Nanobody interface changes against a BlaI/MecI/CopY family regulator

The starting design is a 124-residue nanobody set against the strands and nearby loops and helices of its target, a BlaI/MecI/CopY family transcriptional regulator from Actinomycetes. All structures and shifts in binding here are computational predictions, not observations. Numbering is sequential along each chain and follows no antibody scheme.

Target: MFGLGERESAIMDVLWTAERPMKVREVLDSLEGRRLAYTTVMTILDNLHRKEWVQRAMGGLAYRYVPAFSREEAAARALRQVLQASGDPDGALLYFAESATDRESELLRAALGKKQRRS

Starting design: QVQLVESGGGLVQAGGSLKVSCAASGRTLSKLFMAWFRQAPGKEREFVSGISRSRYRFYADSVKGRFTISRDNTKNTVSLQMDSLKPEDTAVYYCAAQVTPTTLSEDEKAFAYWGQGTQVTVSS

Computed backbone of the complex, before any changes:
Amino acid sequence: MFGLGERESAIMDVLWTAERPMKVREVLDSLEGRRLAYTTVMTILDNLHRKEWVQRAMGGLAYRYVPAFSREEAAARALRQVLQASGDPDGALLYFAESATDRESELLRAALGKKQRRS
Amino acid sequence: QVQLVESGGGLVQAGGSLKVSCAASGRTLSKLFMAWFRQAPGKEREFVSGISRSRYRFYADSVKGRFTISRDNTKNTVSLQMDSLKPEDTAVYYCAAQVTPTTLSEDEKAFAYWGQGTQVTVSS
Repeated sequence: MFGLGERESAIMDVLWTAERPMKVREVLDSLEGRRLAYTTVMTILDNLHRKEWVQRAMGGLAYRYVPAFSREEAAARALRQVLQASGDPDGALLYFAESATDRESELLRAALGKKQRRS
Repeated sequence: QVQLVESGGGLVQAGGSLKVSCAASGRTLSKLFMAWFRQAPGKEREFVSGISRSRYRFYADSVKGRFTISRDNTKNTVSLQMDSLKPEDTAVYYCAAQVTPTTLSEDEKAFAYWGQGTQVTVSS
């Protein structure tokens, strides 16, 4: 999901669902269906931090982690990366817009209307 | 150049509520770790509350459950709602911003931009 590995995605989902800063132990405890060691979760969180997917803060004697981006912002970043990698971002965007579903068109019109009123 | 301006301070009776706000000019706050610090007479400035760019909230133990931090990126403001106020909450409250934070810090030395402060006085 979003160019992350399976374990990284699971941990990001825990963080987004919790909507609060979490210590390594709390993240581990939220991964009930997966038997991971504490040090494995800590290593994955460190990798996510190095990738700038999470921020961390010292709380007492241990770090707490928060997502650097909302779930929606992460999805938008992934879409933008696909466009930039296409070799013709403007053309790809135009083709997507021309082939958009009725639902996608409705959402895009609403979002662009807001942007125009704000500019 | 960033300027942070606090407002909303004042005098309130113990048990009351007050909201302080921080507005920025010169830069968008949306990507910054924003925080409130306070300094009572004769004491060191202390961290009160912070809010990450993704709206995850941090609180000092002394204010948990009584204070609520929020941000409004449309208005480029950060606010602190203070409920159940005690005389011990009397202080100058400062808005502060931490730039480029991969590791968020509650240490005042990590904050690059500061407001001038707003006085909050809680009478018994």

In the binder's CDR2, Y56 lies against target E19, R20, V66 and P67, and F58 against target P21, A57 and V66. Binder R53 forms a salt bridge with target E73, while S54 rests on target F69. In CDR3, T102 and L104 pair their backbones with that of target R56.

Design 1. E106F is predicted to strengthen binding. The CDR3 glutamate only grazes target M58, whereas phenylalanine packs against target A57. A nonpolar ring probably suits this patch better than a carboxylate does. This becomes the working design.

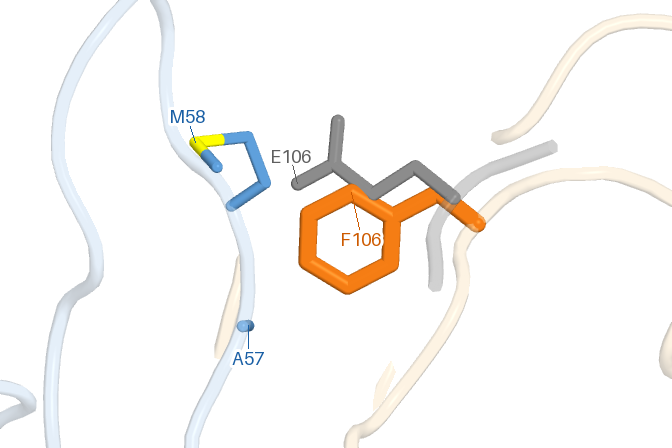
E106F beside target A57 and M58, with the old side chain gray, the new one orange and target residues blue. These views use one predicted model apiece and draw its polar contacts as dashes; only those that persist from model to model count as bonds in the text.

Design 2. With R57W, predicted binding is much weaker. The CDR2 arginine brushes target P21, and tryptophan makes only glancing contact with target E19 and P21. These contacts do not explain so large a loss. R57 stays.

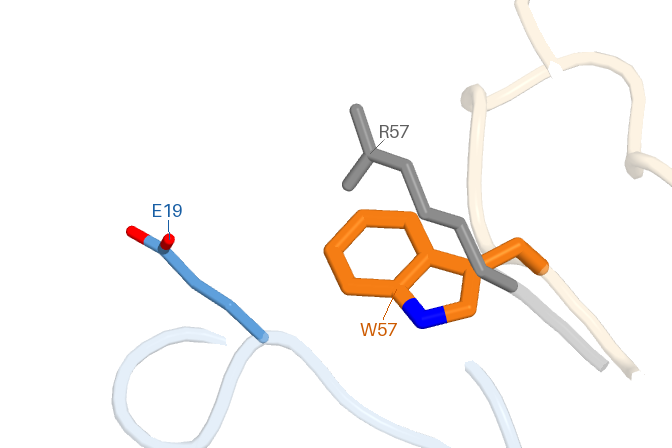
R57W near target E19.

Design 3. T102D and L104N together are computed to be very unfavorable. In the working design, these CDR3 residues bond to the backbone of target R56 and lean on target E52 and Q55, respectively. The variant cannot be placed reliably on the target. An acid near target E52 and the loss of leucine packing are both plausible causes, but the pair does not separate them. Neither is kept.

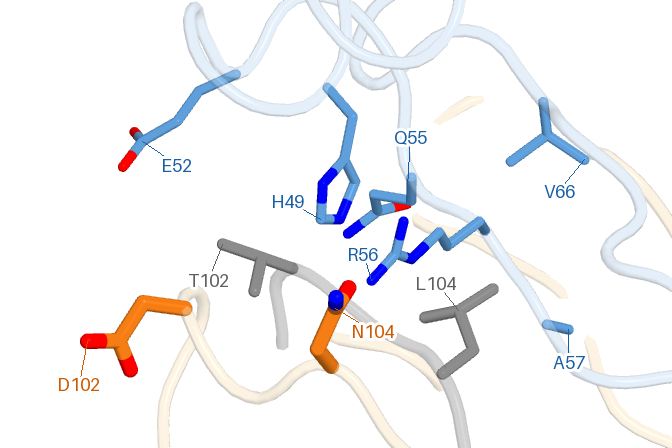
T102D and L104N laid onto the working design's pose, with target H49, E52, Q55 and R56.

Design 4. S52H is predicted to weaken binding. The CDR2 serine scarcely reaches target Q55 and V66; histidine hydrogen-bonds to the first and packs against the second and target A68. Despite other gains, including a salt bridge from binder R55 to target E72, binder R53 loses target A68 and binder F58 loses target A57. The added bulk may displace its neighbors, and the change is dropped.

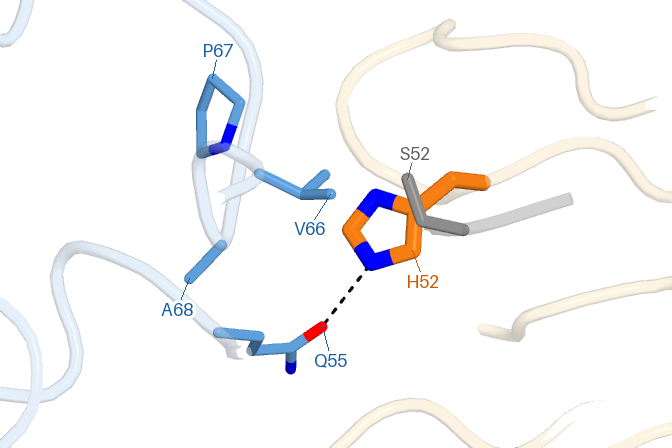
S52H among target Q55, V66, P67 and A68.

Design 5. T102H is predicted to be deleterious. Histidine preserves the backbone hydrogen bonds to target H49 and R56 and the packing against target E52, while binder F58 gains contact with target R64. Nothing in these contacts accounts for the decline. T102 remains.

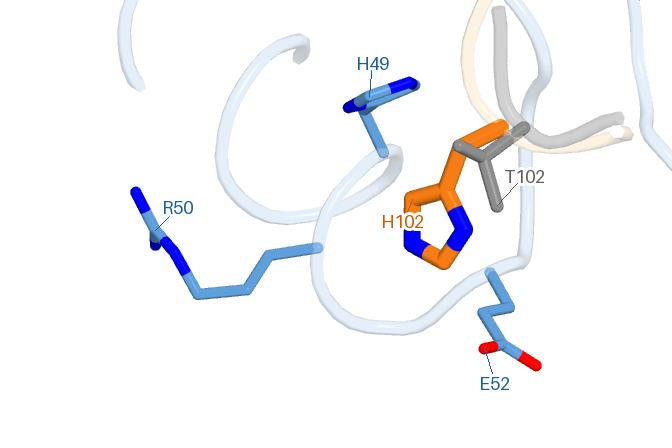
T102H beside target H49, R50 and E52.

Design 6. Predicted binding is weaker with Y56Q. Glutamine still lies against target E19, R20, V66 and P67, but bonds to the backbone of target R20, where tyrosine reaches those of L15 and W16. Binder R53 also loses target A68. The ring likely fills this site while positioning its hydroxyl, so tyrosine is retained.

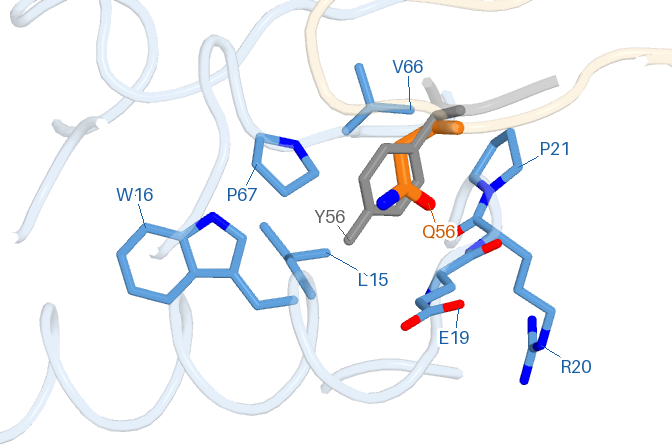
Y56Q with target L15, W16, E19, R20, V66 and P67.

Design 7. F106I is predicted to weaken binding sharply. Phenylalanine rests on target A57, but isoleucine finds no lasting contact. In CDR2, R53 loses target A68 and F58 loses target V66. Hydrophobicity alone seems insufficient without the ring's reach or shape. F106 stays.

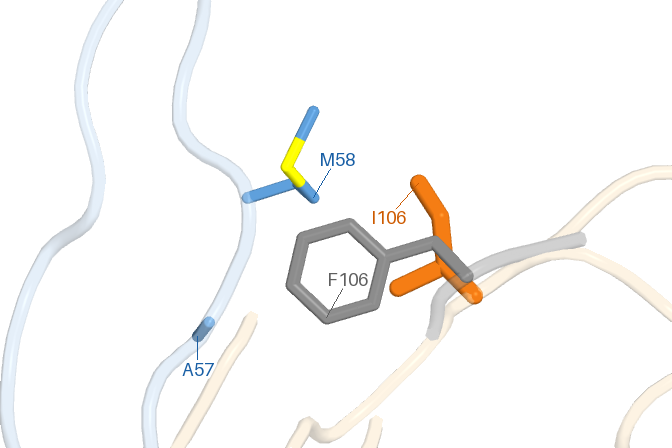
F106I near target A57 and M58.

Design 8. S52D is computed to be strongly unfavorable. Serine sits lightly against target Q55 and V66, and with aspartate no dependable pose emerges. A charge may be costly beside the nonpolar valine, though there are no new contacts to check this against. The change is discarded.

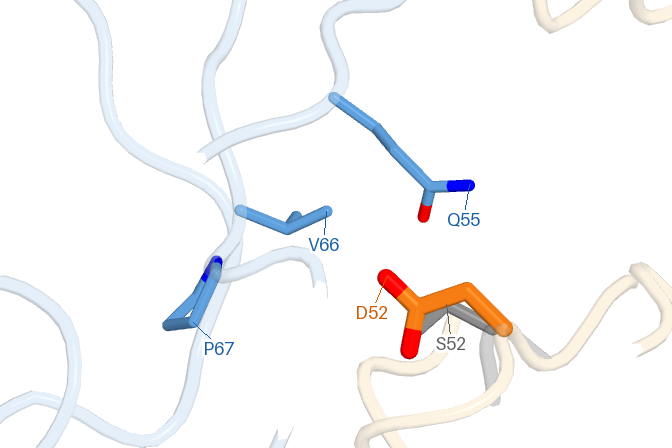
S52D laid onto the working design's pose, with target Q55, V66 and P67.

Design 9. T102S with T103Y gives much weaker predicted binding. Serine keeps the backbone bonds but loses packing against target E52. Tyrosine lies against target R56 and Y63, giving up threonine's hydrogen bond to that arginine. Binder Y56 gains target P21, but CDR2 contacts with target A68 and V66 are also lost. Either change could be responsible, and neither is carried forward.

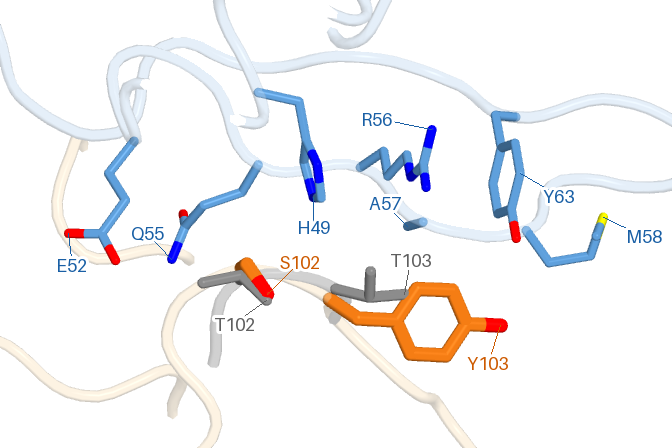
T102S and T103Y with target H49, E52, R56 and Y63.

Design 10. L104D is predicted to be highly deleterious. Leucine packs against target Q55 and pairs its backbone with target R56, whereas the aspartate variant has no trustworthy placement. A nonpolar side chain may help seat and shield that pairing, which would also fit design 3. L104 remains.

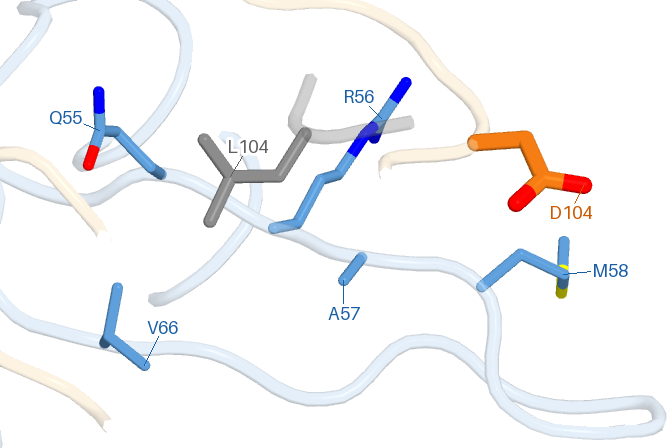
L104D laid onto the working design's pose, with target Q55, R56, A57, M58 and V66.

Design 11. P101Y is predicted to be neutral. Both residues hydrogen-bond to target Q55 through their own backbone, which probably explains why the side chain matters little. Binder F58 picks up target R64 without evident benefit. The working design is unchanged.

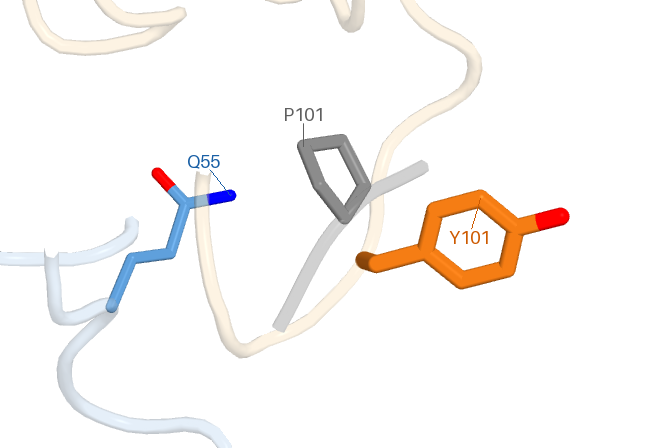
P101Y beside target Q55.

Design 12. P101S and T103D together are predicted to be beneficial. Serine keeps the backbone bond to target Q55. Where threonine hydrogen-bonds to target R56, aspartate forms a salt bridge and also bonds to target H49, and binder T102 gains a further bond to that histidine. Charge pairing is a plausible reason, although neither change is tested alone. Both enter the working design.

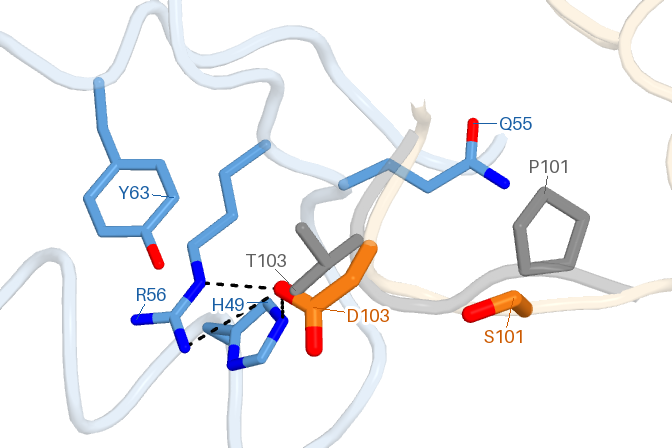
P101S and T103D with target H49, Q55, R56 and Y63.

Design 13. T102S leaves predicted binding about the same. Serine loses the extra hydrogen bond to target H49 and the packing against target E52, but holds the backbone bonds to target H49 and R56. This points toward T103Y as the trouble in design 9, though the surrounding loop now differs. T102 is kept.

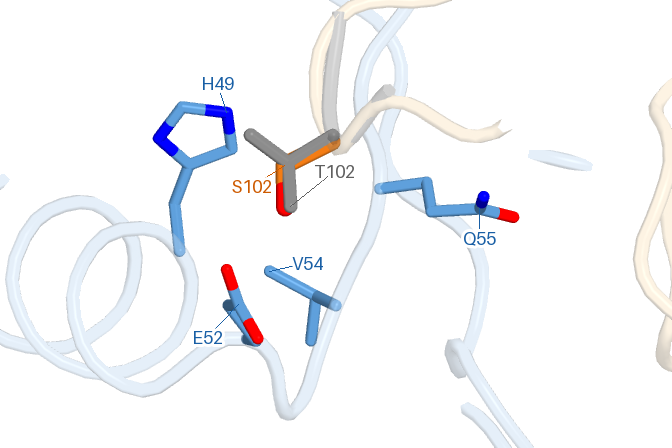
T102S among target H49, E52, V54 and Q55.

Design 14. Predicted binding is stronger with S54I. The CDR2 serine bonds to the backbone of target P67 and touches target F69; isoleucine gives up the bond and packs against both. Covering these nonpolar rings apparently outweighs that loss and the lapse in packing between binder R53 and target A68. I54 joins the working design.

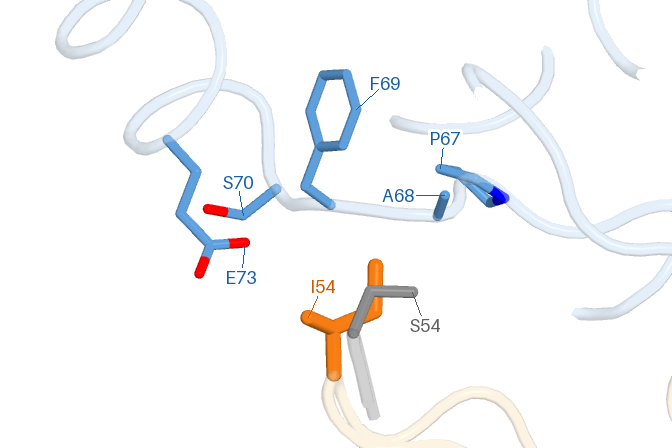
S54I beside target P67, A68, F69, S70 and E73.

Design 15. S52K is predicted to weaken binding greatly. Lysine turns serine's faint contact with target Q55 into a hydrogen bond, and binder R55 gains a salt bridge to target E19. However, binder I54 comes away from target P67 and F69, and binder Y56 loses its bond to target L15. As with histidine, a larger residue seems to unsettle CDR2. S52 stays.

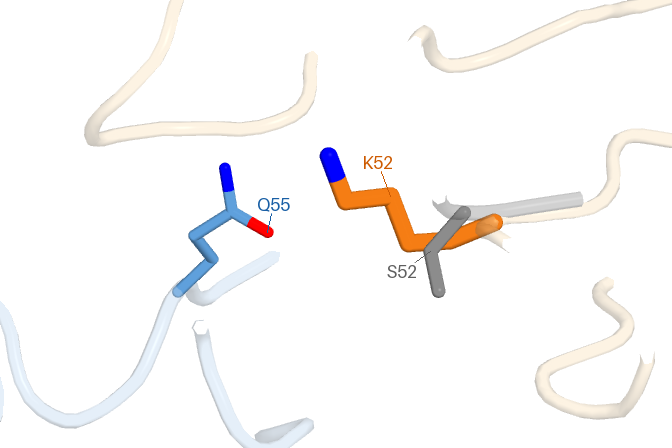
S52K near target Q55.

Design 16. T102S, now alongside I54, is again computed to be neutral. The same contacts with target H49 and E52 go and the backbone bonds persist, suggesting that those side-chain contacts contribute little. The working design keeps threonine.

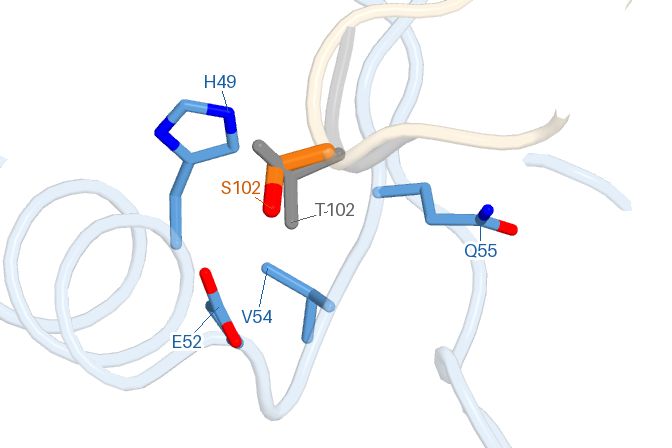
T102S with target H49, E52, V54 and Q55.

Design 17. R57Y is computed to be unfavorable. Arginine and tyrosine both merely skim target P21, so the contacts offer no explanation. The change is not adopted.

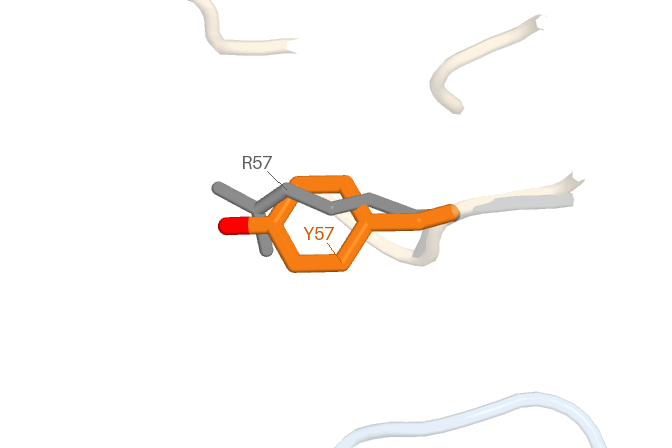
R57Y, with no target residue close enough to be drawn.

The best overall is design 14, which carries S54I, P101S, T103D and E106F. Its predicted binding is much stronger than that of the starting design, and its interface is modelled with confidence.

Final design: QVQLVESGGGLVQAGGSLKVSCAASGRTLSKLFMAWFRQAPGKEREFVSGISRIRYRFYADSVKGRFTISRDNTKNTVSLQMDSLKPEDTAVYYCAAQVTSTDLSFDEKAFAYWGQGTQVTVSS

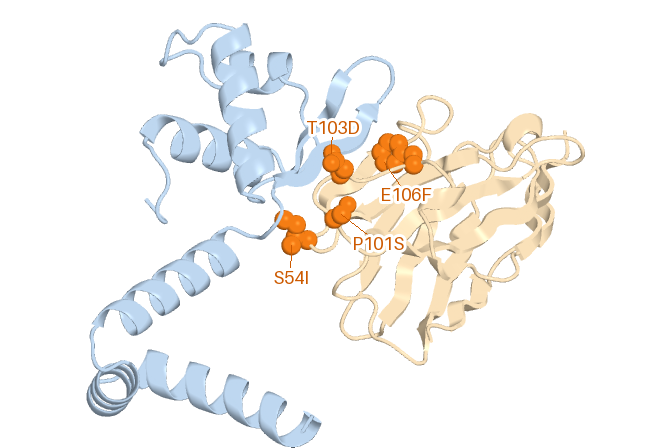
The final complex, with the target pale blue, the binder pale orange and side chains that differ from the start as orange spheres.

Against this target, the predictions favor a CDR3 that pairs its backbone with target R56 through positions 102 and 104. Threonine or serine suits 102, and leucine suits 104. Aspartate at 103, introduced together with serine at the tolerant position 101, complements target R56 and H49. Phenylalanine at 106 reaches target A57.

In CDR2, they favor nonpolar isoleucine at 54 over target P67 and F69, tyrosine at 56 reaching the backbone of target L15 and W16, and a small, uncharged serine at 52. Binder R53 and F58 supply a salt bridge and aromatic packing, though neither is varied.

The predictions disfavor bulk or charge at binder position 52, aromatic replacements for R57, glutamine at 56, histidine at 102, aspartate at 104 and isoleucine at 106, as well as the pairs T102D with L104N and T102S with T103Y. A new contact tends to bring no predicted gain when it costs several established ones nearby.